Editing a nanobody against an archaeal Sm protein

The target is an Sm domain-containing protein from Archaea, and the sequence used may represent just one domain of it. The binding site comprised a largely hydrophobic strand near its C-terminus, the N-terminal segment and a neighboring methionine.

Target sequence: MRPLTLLMKSVGSNVRLKLKDNSIYVGRLIECDEHMNVILQNAQEIIDEEKRIGYGKIFIRGNNILYIIISPGK

Starting nanobody (VHH): QVQLVESGGGLVQAGGSLRLSCAASGSILSHYFMGWYRQAPGKQRDFLAVILKQGPAIYADSVKGRFTISRDNAKNTAYLQMNSLKVEDTAVYYCAAWFESGSKEEYWGQGTQVTVSS

The two are predicted to dock like this:
């Protein structure tokens, strides 16, 4: 299965991203494209074990992403 | 045309580590997304990880933290570093490649067996 198809099948599910600046985001994936640009809904930035900053809908450029964690088959 | 050959599989005790290699020939690896999948007997093929041309990676949540995908374009080789191996990681591991845009081209290796004993 193509890598973009795996990501597109995760639309509607929660994902976890680590960016190149070491920031971590969680949220519901609602859009993505072939460059791994993504839009998250109900997004939160995880600062540490006890602190999260809530965002509504955010856009993250693919070239800032280090990795995305998905749950295939869910 | 791309040919993929996996290596590095074998028998390992639980808690151990293995590094799988996927050597590519007949094409420039940097123009391909590279991925690792596995298939245990009687089960469907599971996605593990994929790495895009410039380093963004996608991991299955079941293996993130234990498995790391990487690539060395100078050697036309992709790697899967597997740490903290468990008996349930026993499977045939497959390397795969997809051209980065537009094409339905996909290539698979023949697979390498990984057996984890307790």
């Amino acid at each position: 299965m193509r890598p973009l198809t795996l990501l597109m099948k995760s639309v509607g599910s929660n994902v976890r991203l680590k960016l190149k600046d070491n920031s971590i985001y969680v949220g519901r994936l609602i859009e993505c494209d072939e460059h791994m640009n993504v839009i998250l809904q109900n997004a939160q930035e995880i600062i540490d074990e006890e602190k999260r900053i809530g965002y509504g809908k955010i856009f993250i450029r693919g070239n800032n992403i280090l990795y995305i964690i998905i749950s295939p088959g869910k | 045309q791309v040919q993929l050959v996996e290596s590095g599989g074998g028998l390992v005790q639980a808690g151990g580590s293995l590094r799988l290699s996927c050597a590519a020939s007949g094409s420039i690896l940097s123009h391909y997304f590279m991925g690792w999948y596995r298939q245990a007997p009687g089960k469907q093929r599971d996605f593990l990880a994929v790495i895009l041309k410039q380093g963004p990676a996608i991991y299955a949540d079941s293996v993130k933290g234990r498995f790391t995908i990487s690539r060395d374009n100078a050697k036309n080789t992709a790697y899967l570093q597997m740490n903290s191996l468990k008996v349930e990681d026993t499977a045939v591991y497959y390397c795969a490649a997809w051209f980065e845009s537009g094409s339905k081209e996909e290539y698979w290796g023949q697979g390498t067996q990984v057996t984890v004993s307790s």

Numbering runs sequentially along each chain and follows no antibody scheme. The structures were computed, and every effect on binding described here came from a calculation rather than an experiment.

Initially, binder residues 57, 59 and 61 formed backbone hydrogen bonds with the target strand at L66, I68 and I70. The binder's F47 lay against target L6, I70 and P72, while its W98 covered target M1, R2 and P3. Each mutant was made from the incumbent, the best design so far, and its edits were kept only if it was predicted to bind better.

Carrying A57M in CDR2, the binder was predicted to bind better than the starting design. Alanine had offered only backbone hydrogen bonds to target L66 and I68. Methionine kept these and laid its side chain against L66, probably burying more hydrophobic surface. This mutant became the incumbent.

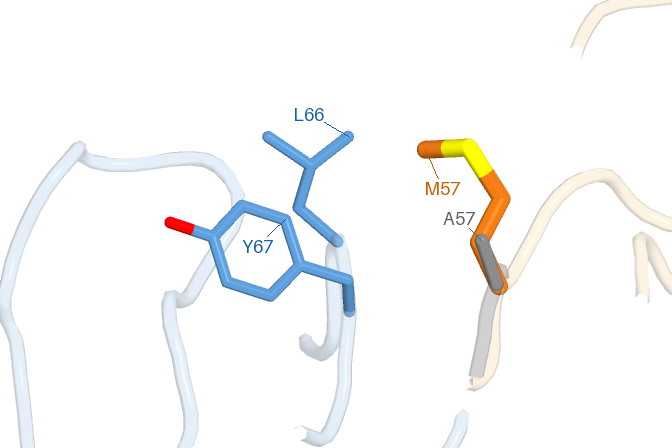
A57M beside target L66 and Y67, with the old side chain gray, the new one orange and target residues blue. The close-ups each come from a single predicted structure, whose polar contacts are dashed; the discussion ignores those that don't recur across predictions.

With F99Y/S103K adopted in CDR3, the target was predicted to be held about as tightly. Either aromatic ring at 99 only grazed target R2. Binder S103 had made a backbone hydrogen bond to that arginine, whereas lysine merely brushed it, apparently at little net cost.

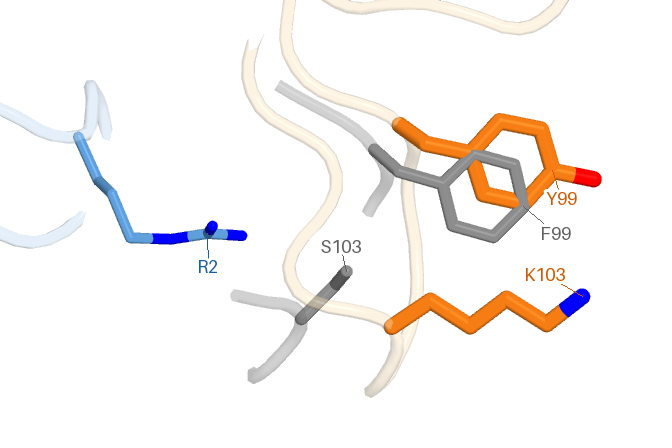
F99Y/S103K beside target R2.

For this binder, F33W/G102P was predicted to help binding. In the incumbent, F33 of CDR1 rested on target L4; tryptophan instead spanned target P3 and M36, while binder L52 lost contact with M36. In CDR3, proline just reached target R2, where glycine had made no steady contact. The broader ring plausibly covered more nonpolar surface, though proline may also have stiffened its loop. Both edits were carried forward.

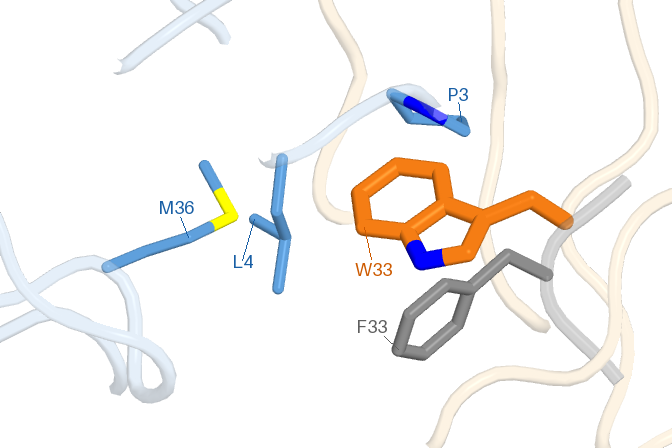
F33W with target P3, L4 and M36.

Carrying V50I/S101G, the binder was predicted to bind worse than the incumbent. Isoleucine at 50 in CDR2 touched target P3 just as valine had. Glycine at 101 lost serine's backbone hydrogen bond to target R2, although binder E100, K104 and E105 gained polar contacts with it. These contacts did not readily explain the decline.

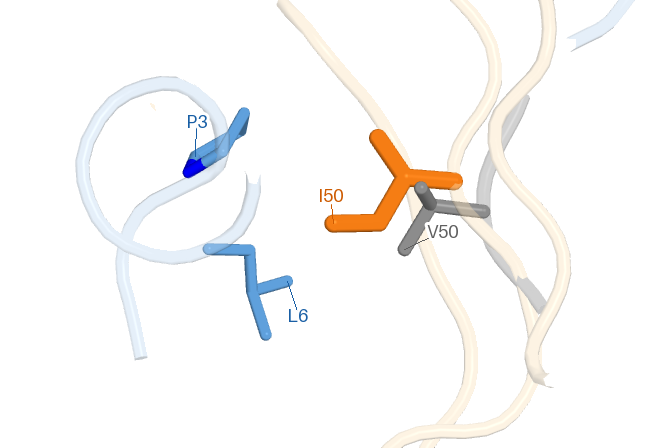
V50I with target P3 and L6.

With L52S/P56M adopted in CDR2, the model predicted a tighter hold on the target. Neither residue at 52 made steady contact. Proline at 56 had touched only target M36, but methionine also reached I65 and I68, suggesting that a long, flexible side chain suited this hydrophobic patch. Binder I58 lost contact with M36, while binder E100 gained a salt bridge and E105 a backbone hydrogen bond to target R2. The pair entered the incumbent, their separate contributions unknown.

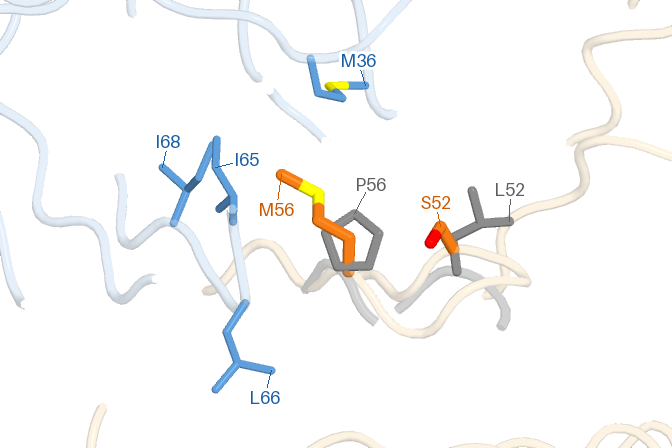
L52S/P56M with target M36, I65, L66 and I68.

For this binder, M57N/Y59L in CDR2 was expected to hinder binding. The backbone hydrogen bonds survived, but asparagine kept methionine's contact with target Y67 while losing L66. Leucine at 59 traded tyrosine's contact with Y67 for target I69. Thinner hydrophobic cover over the strand was a likely cause.

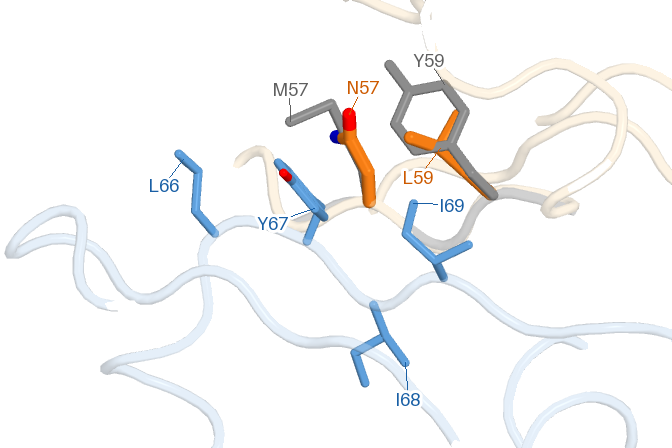
M57N/Y59L along target L66, Y67, I68 and I69.

Carrying M57P/E100K, the binder was predicted to bind far worse than the incumbent. Proline has no amide hydrogen to donate, and position 57 lost its backbone hydrogen bond and side-chain contact with target L66. In CDR3, lysine gave up glutamate's salt bridge to target R2, and binder F99 and E105 lost their backbone hydrogen bonds to it. Either disruption could have mattered.

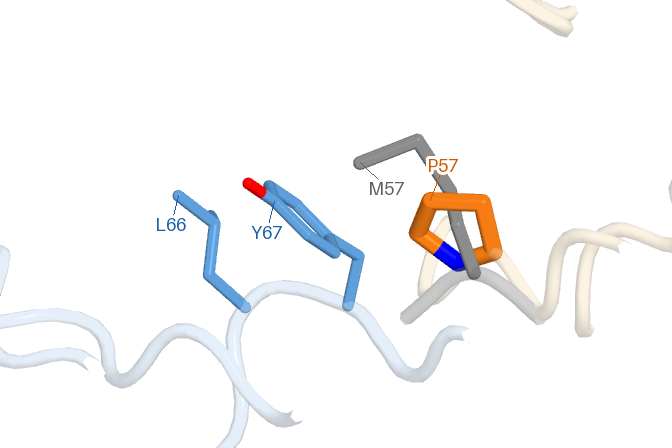
M57P beside target L66 and Y67.

With W33Y/F99K adopted, the target was predicted to be held more weakly. Tyrosine still touched target P3 and M36, lysine retained the backbone hydrogen bond to target R2, and binder E106 gained a salt bridge there. The contacts left the loss unexplained, though a smaller ring or a positive charge near arginine might have contributed.

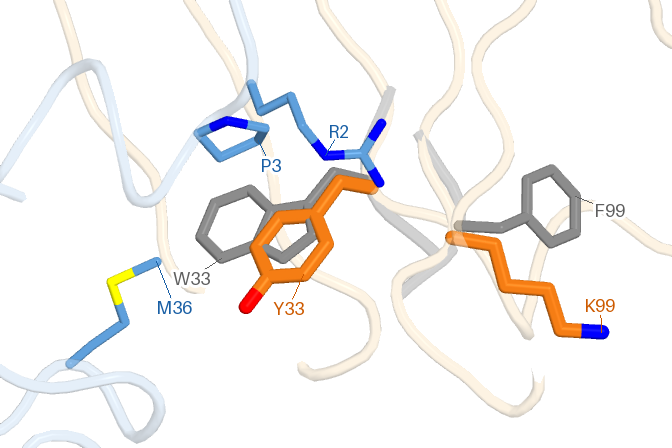
W33Y/F99K with target R2, P3 and M36.

For this binder, I58T in CDR2 was predicted to hinder binding severely. Isoleucine had sat against target I70, and threonine touched both I68 and I70. Threonine is also beta-branched, but smaller and polar, so it probably filled this greasy spot poorly and placed a hydroxyl among hydrocarbons.

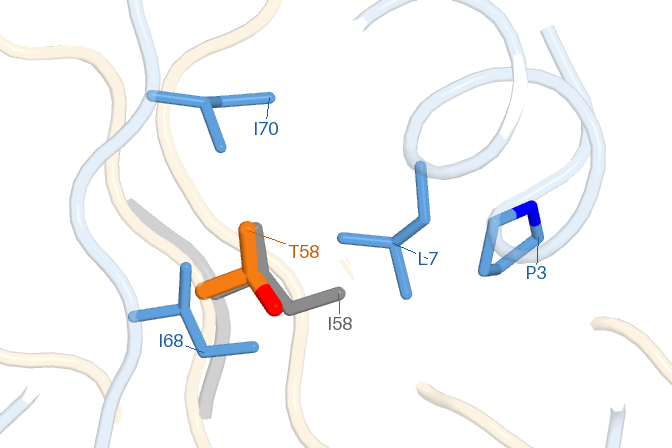
I58T among target P3, L7, I68 and I70.

Carrying Y59W/K104E, the binder was predicted to bind much like the incumbent. Tryptophan preserved the backbone hydrogen bonds and the contact with target Y67, adding I69. In CDR3, glutamate only skimmed target R2, where lysine had rested, and binder E100 and E105 lost their polar contacts with it. Either these changes offset one another or none mattered much.

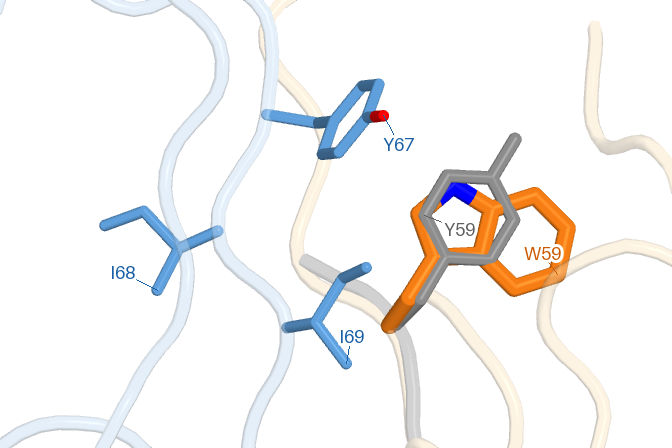
Y59W with target Y67, I68 and I69.

With F99I/K104R adopted, the predicted hold on the target was about the same. Binder positions 99 and 105 lost their backbone hydrogen bonds to target R2. Arginine at 104 stayed against R2, bringing like charges close. This part of CDR3 seemed tolerant, perhaps because water could screen the charges.

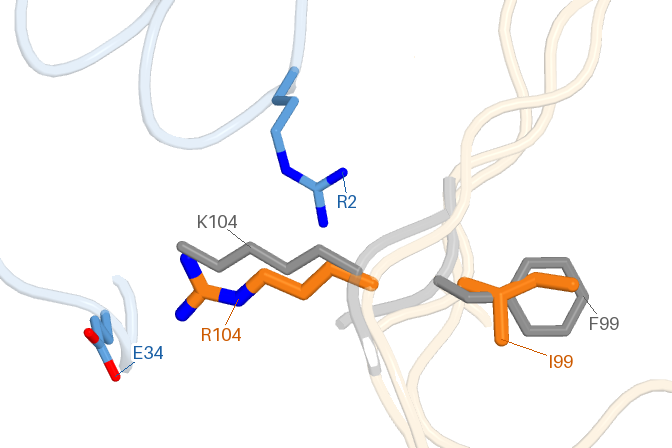
F99I/K104R with target R2 and E34.

For this binder, E100W was predicted to hinder binding. Tryptophan lay against target E34 instead of forming a salt bridge with R2, and binder E105 lost its hydrogen bond to R2. Glutamate thus seemed the better fit, although the same contacts had vanished in Y59W/K104E without a net penalty.

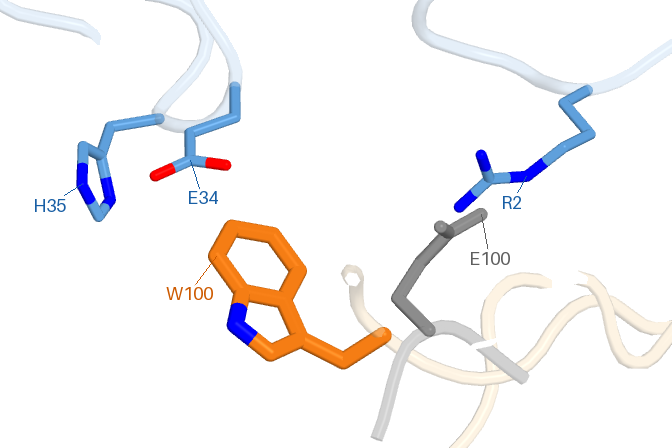
E100W with target R2, E34 and H35.

Carrying I58L/E100I, the binder was predicted to bind far worse than the incumbent. Leucine touched target I68 instead of I70, and isoleucine at 100 could not form the salt bridge. Binder V50, M56 and D61 also lost contact with target P3, I68 and I70, respectively. Leucine's different branching may have unsettled its neighbors, but the edits were not separated.

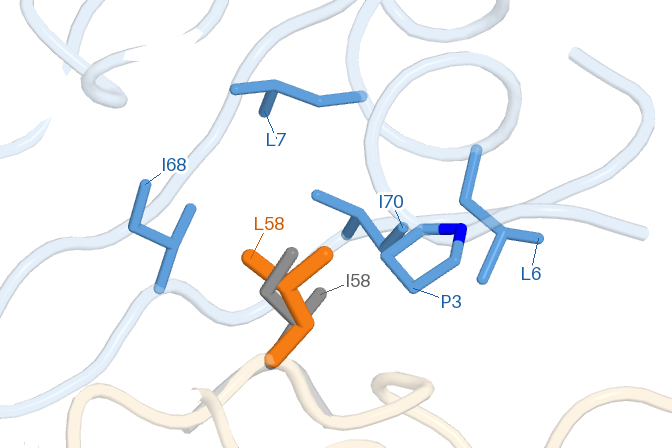
I58L among target P3, L6, L7, I68 and I70.

With M56I/I58F adopted, the target was predicted to be held far more weakly. Isoleucine at 56 no longer reached target I68, and phenylalanine left I70 for target L7, M36 and I68. In the binder's framework, A60 lost target P72, and D61 lost its packing against I70 and hydrogen bond to S71. The bulky ring may have pried that end of the interface loose.

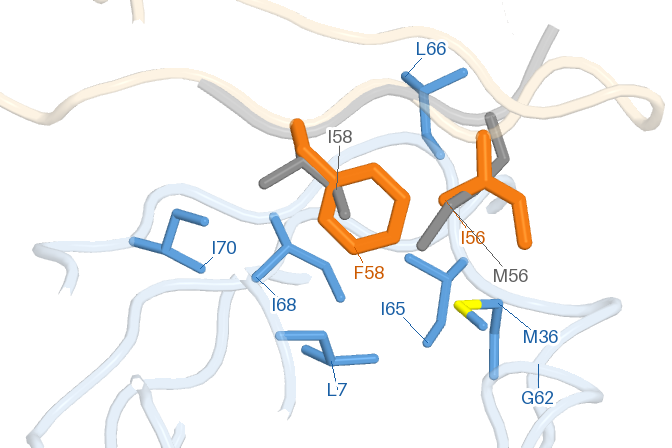
M56I/I58F with target L7, M36, I65, I68 and I70.

For this binder, I58M was expected to hinder binding. Methionine kept target I70 and added L7 and I68, but binder M56 lost I68 and binder D61 no longer lay against I70. Even a hydrophobic replacement fell short, suggesting that isoleucine's shape mattered as well as its greasiness.

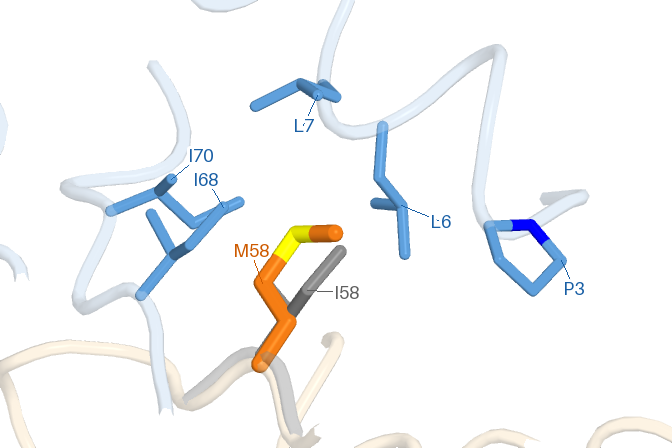
I58M among target P3, L6, L7, I68 and I70.

Carrying Y59R/E100N, the binder was predicted to bind worse than the incumbent. Arginine maintained the backbone hydrogen bonds and still lay on target Y67, but asparagine lost the salt bridge. Binder D61 shifted its packing from target I70 to I69 and lost its hydrogen bond to S71. Either edit could have been responsible.

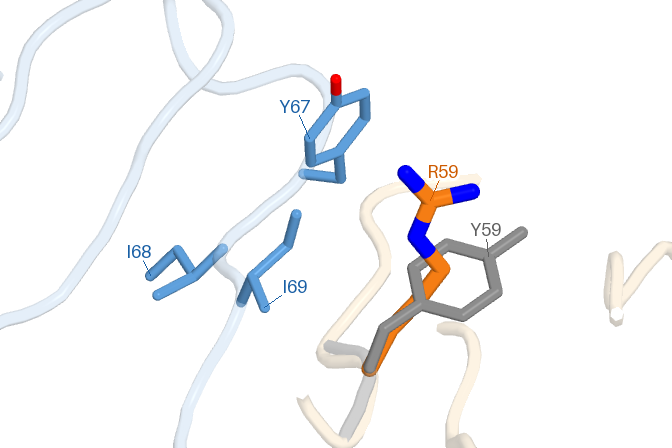
Y59R with target Y67, I68 and I69.

With M56L adopted, the target was predicted to be held about equally tightly. Leucine kept target M36 and I65 and exchanged I68 for G62. Covering the first two with a sizable hydrophobic side chain apparently sufficed, and methionine stayed in the incumbent.

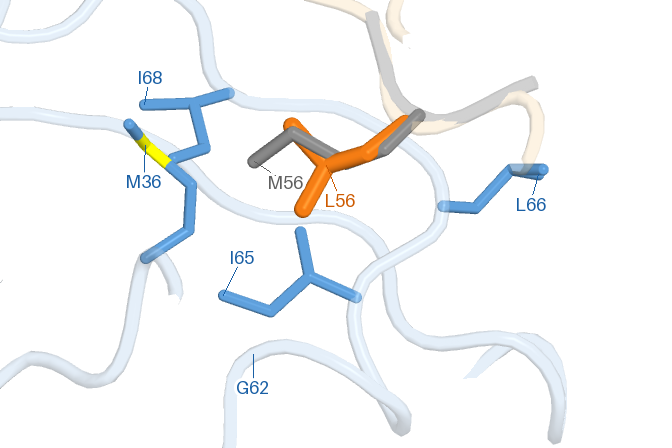
M56L with target M36, G62, I65, L66 and I68.

For this binder, Y59D/F99G was predicted to hinder binding greatly. Both positions kept their backbone hydrogen bonds, but aspartate lost target Y67. Binder D61 lost its hydrogen bond to target S71, and binder E100 its salt bridge. A short, charged side chain probably suited the hydrophobic strand badly, and glycine may have loosened CDR3.

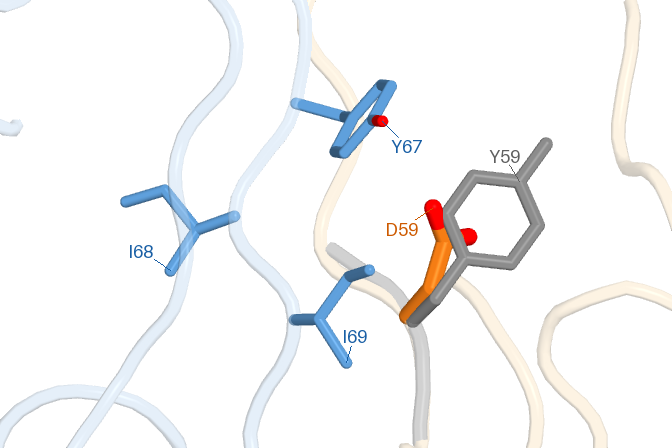
Y59D with target Y67, I68 and I69.

Carrying V50E/M57F, the binder was predicted to bind far worse than the incumbent. The model could not place it reliably on the target, so its contacts were unknown. Glutamate where valine had met target P3 might have buried a charge, or phenylalanine might have crowded target L66 and Y67.

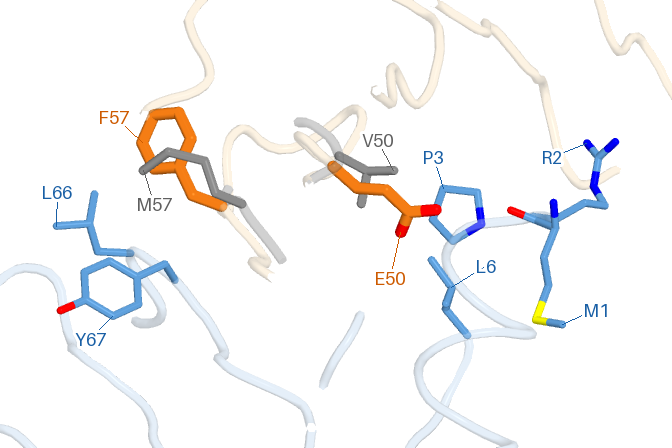
V50E/M57F laid onto the earlier design's pose, with target M1, R2, P3, L6, L66 and Y67.

The best design overall combined A57M, F33W/G102P and L52S/P56M. It was predicted to bind far better than the starting nanobody, with a confidently modelled interface.

Final sequence: QVQLVESGGGLVQAGGSLRLSCAASGSILSHYWMGWYRQAPGKQRDFLAVISKQGMMIYADSVKGRFTISRDNAKNTAYLQMNSLKVEDTAVYYCAAWFESPSKEEYWGQGTQVTVSS

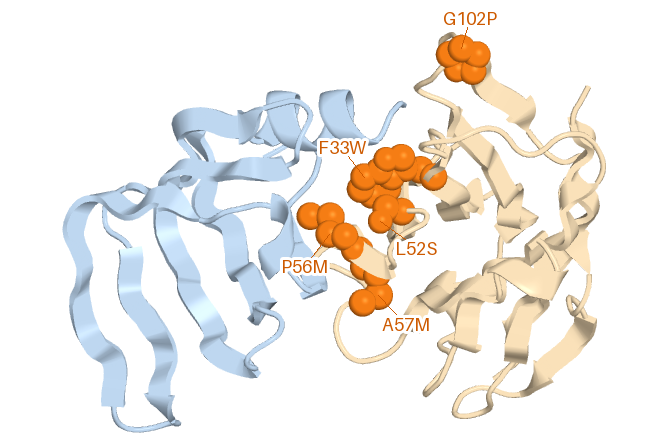
The final complex, with the target pale blue, the binder pale orange and side chains that differ from the start as orange spheres.

The predictions favored a binder that paired its backbone with target L66, I68 and I70 through positions 57, 59 and 61, then covered the surrounding hydrophobic surface. In the binder, that meant methionine or leucine at 56 over target M36 and I65, methionine at 57 over target L66, and an aromatic residue at 59 against target Y67. Position 58 was especially demanding, with isoleucine preferred to every replacement tried. Near target P3, the favored design had tryptophan at 33 and valine at 50, and it used glutamate at 100 to meet target R2. Binder Y37, F47, D61 and W98 also carried the interface but were never varied.

The predictions argued most directly against a polar or reshaped side chain at 58 and against tryptophan at 100. On the evidence of paired edits only, they also discouraged proline at 57, acidic residues at 50 or 59, and loss of the charge at 100. Extra contacts with target R2 did not reliably improve predicted binding; a close hydrophobic fit along an intact strand pairing was the better guide.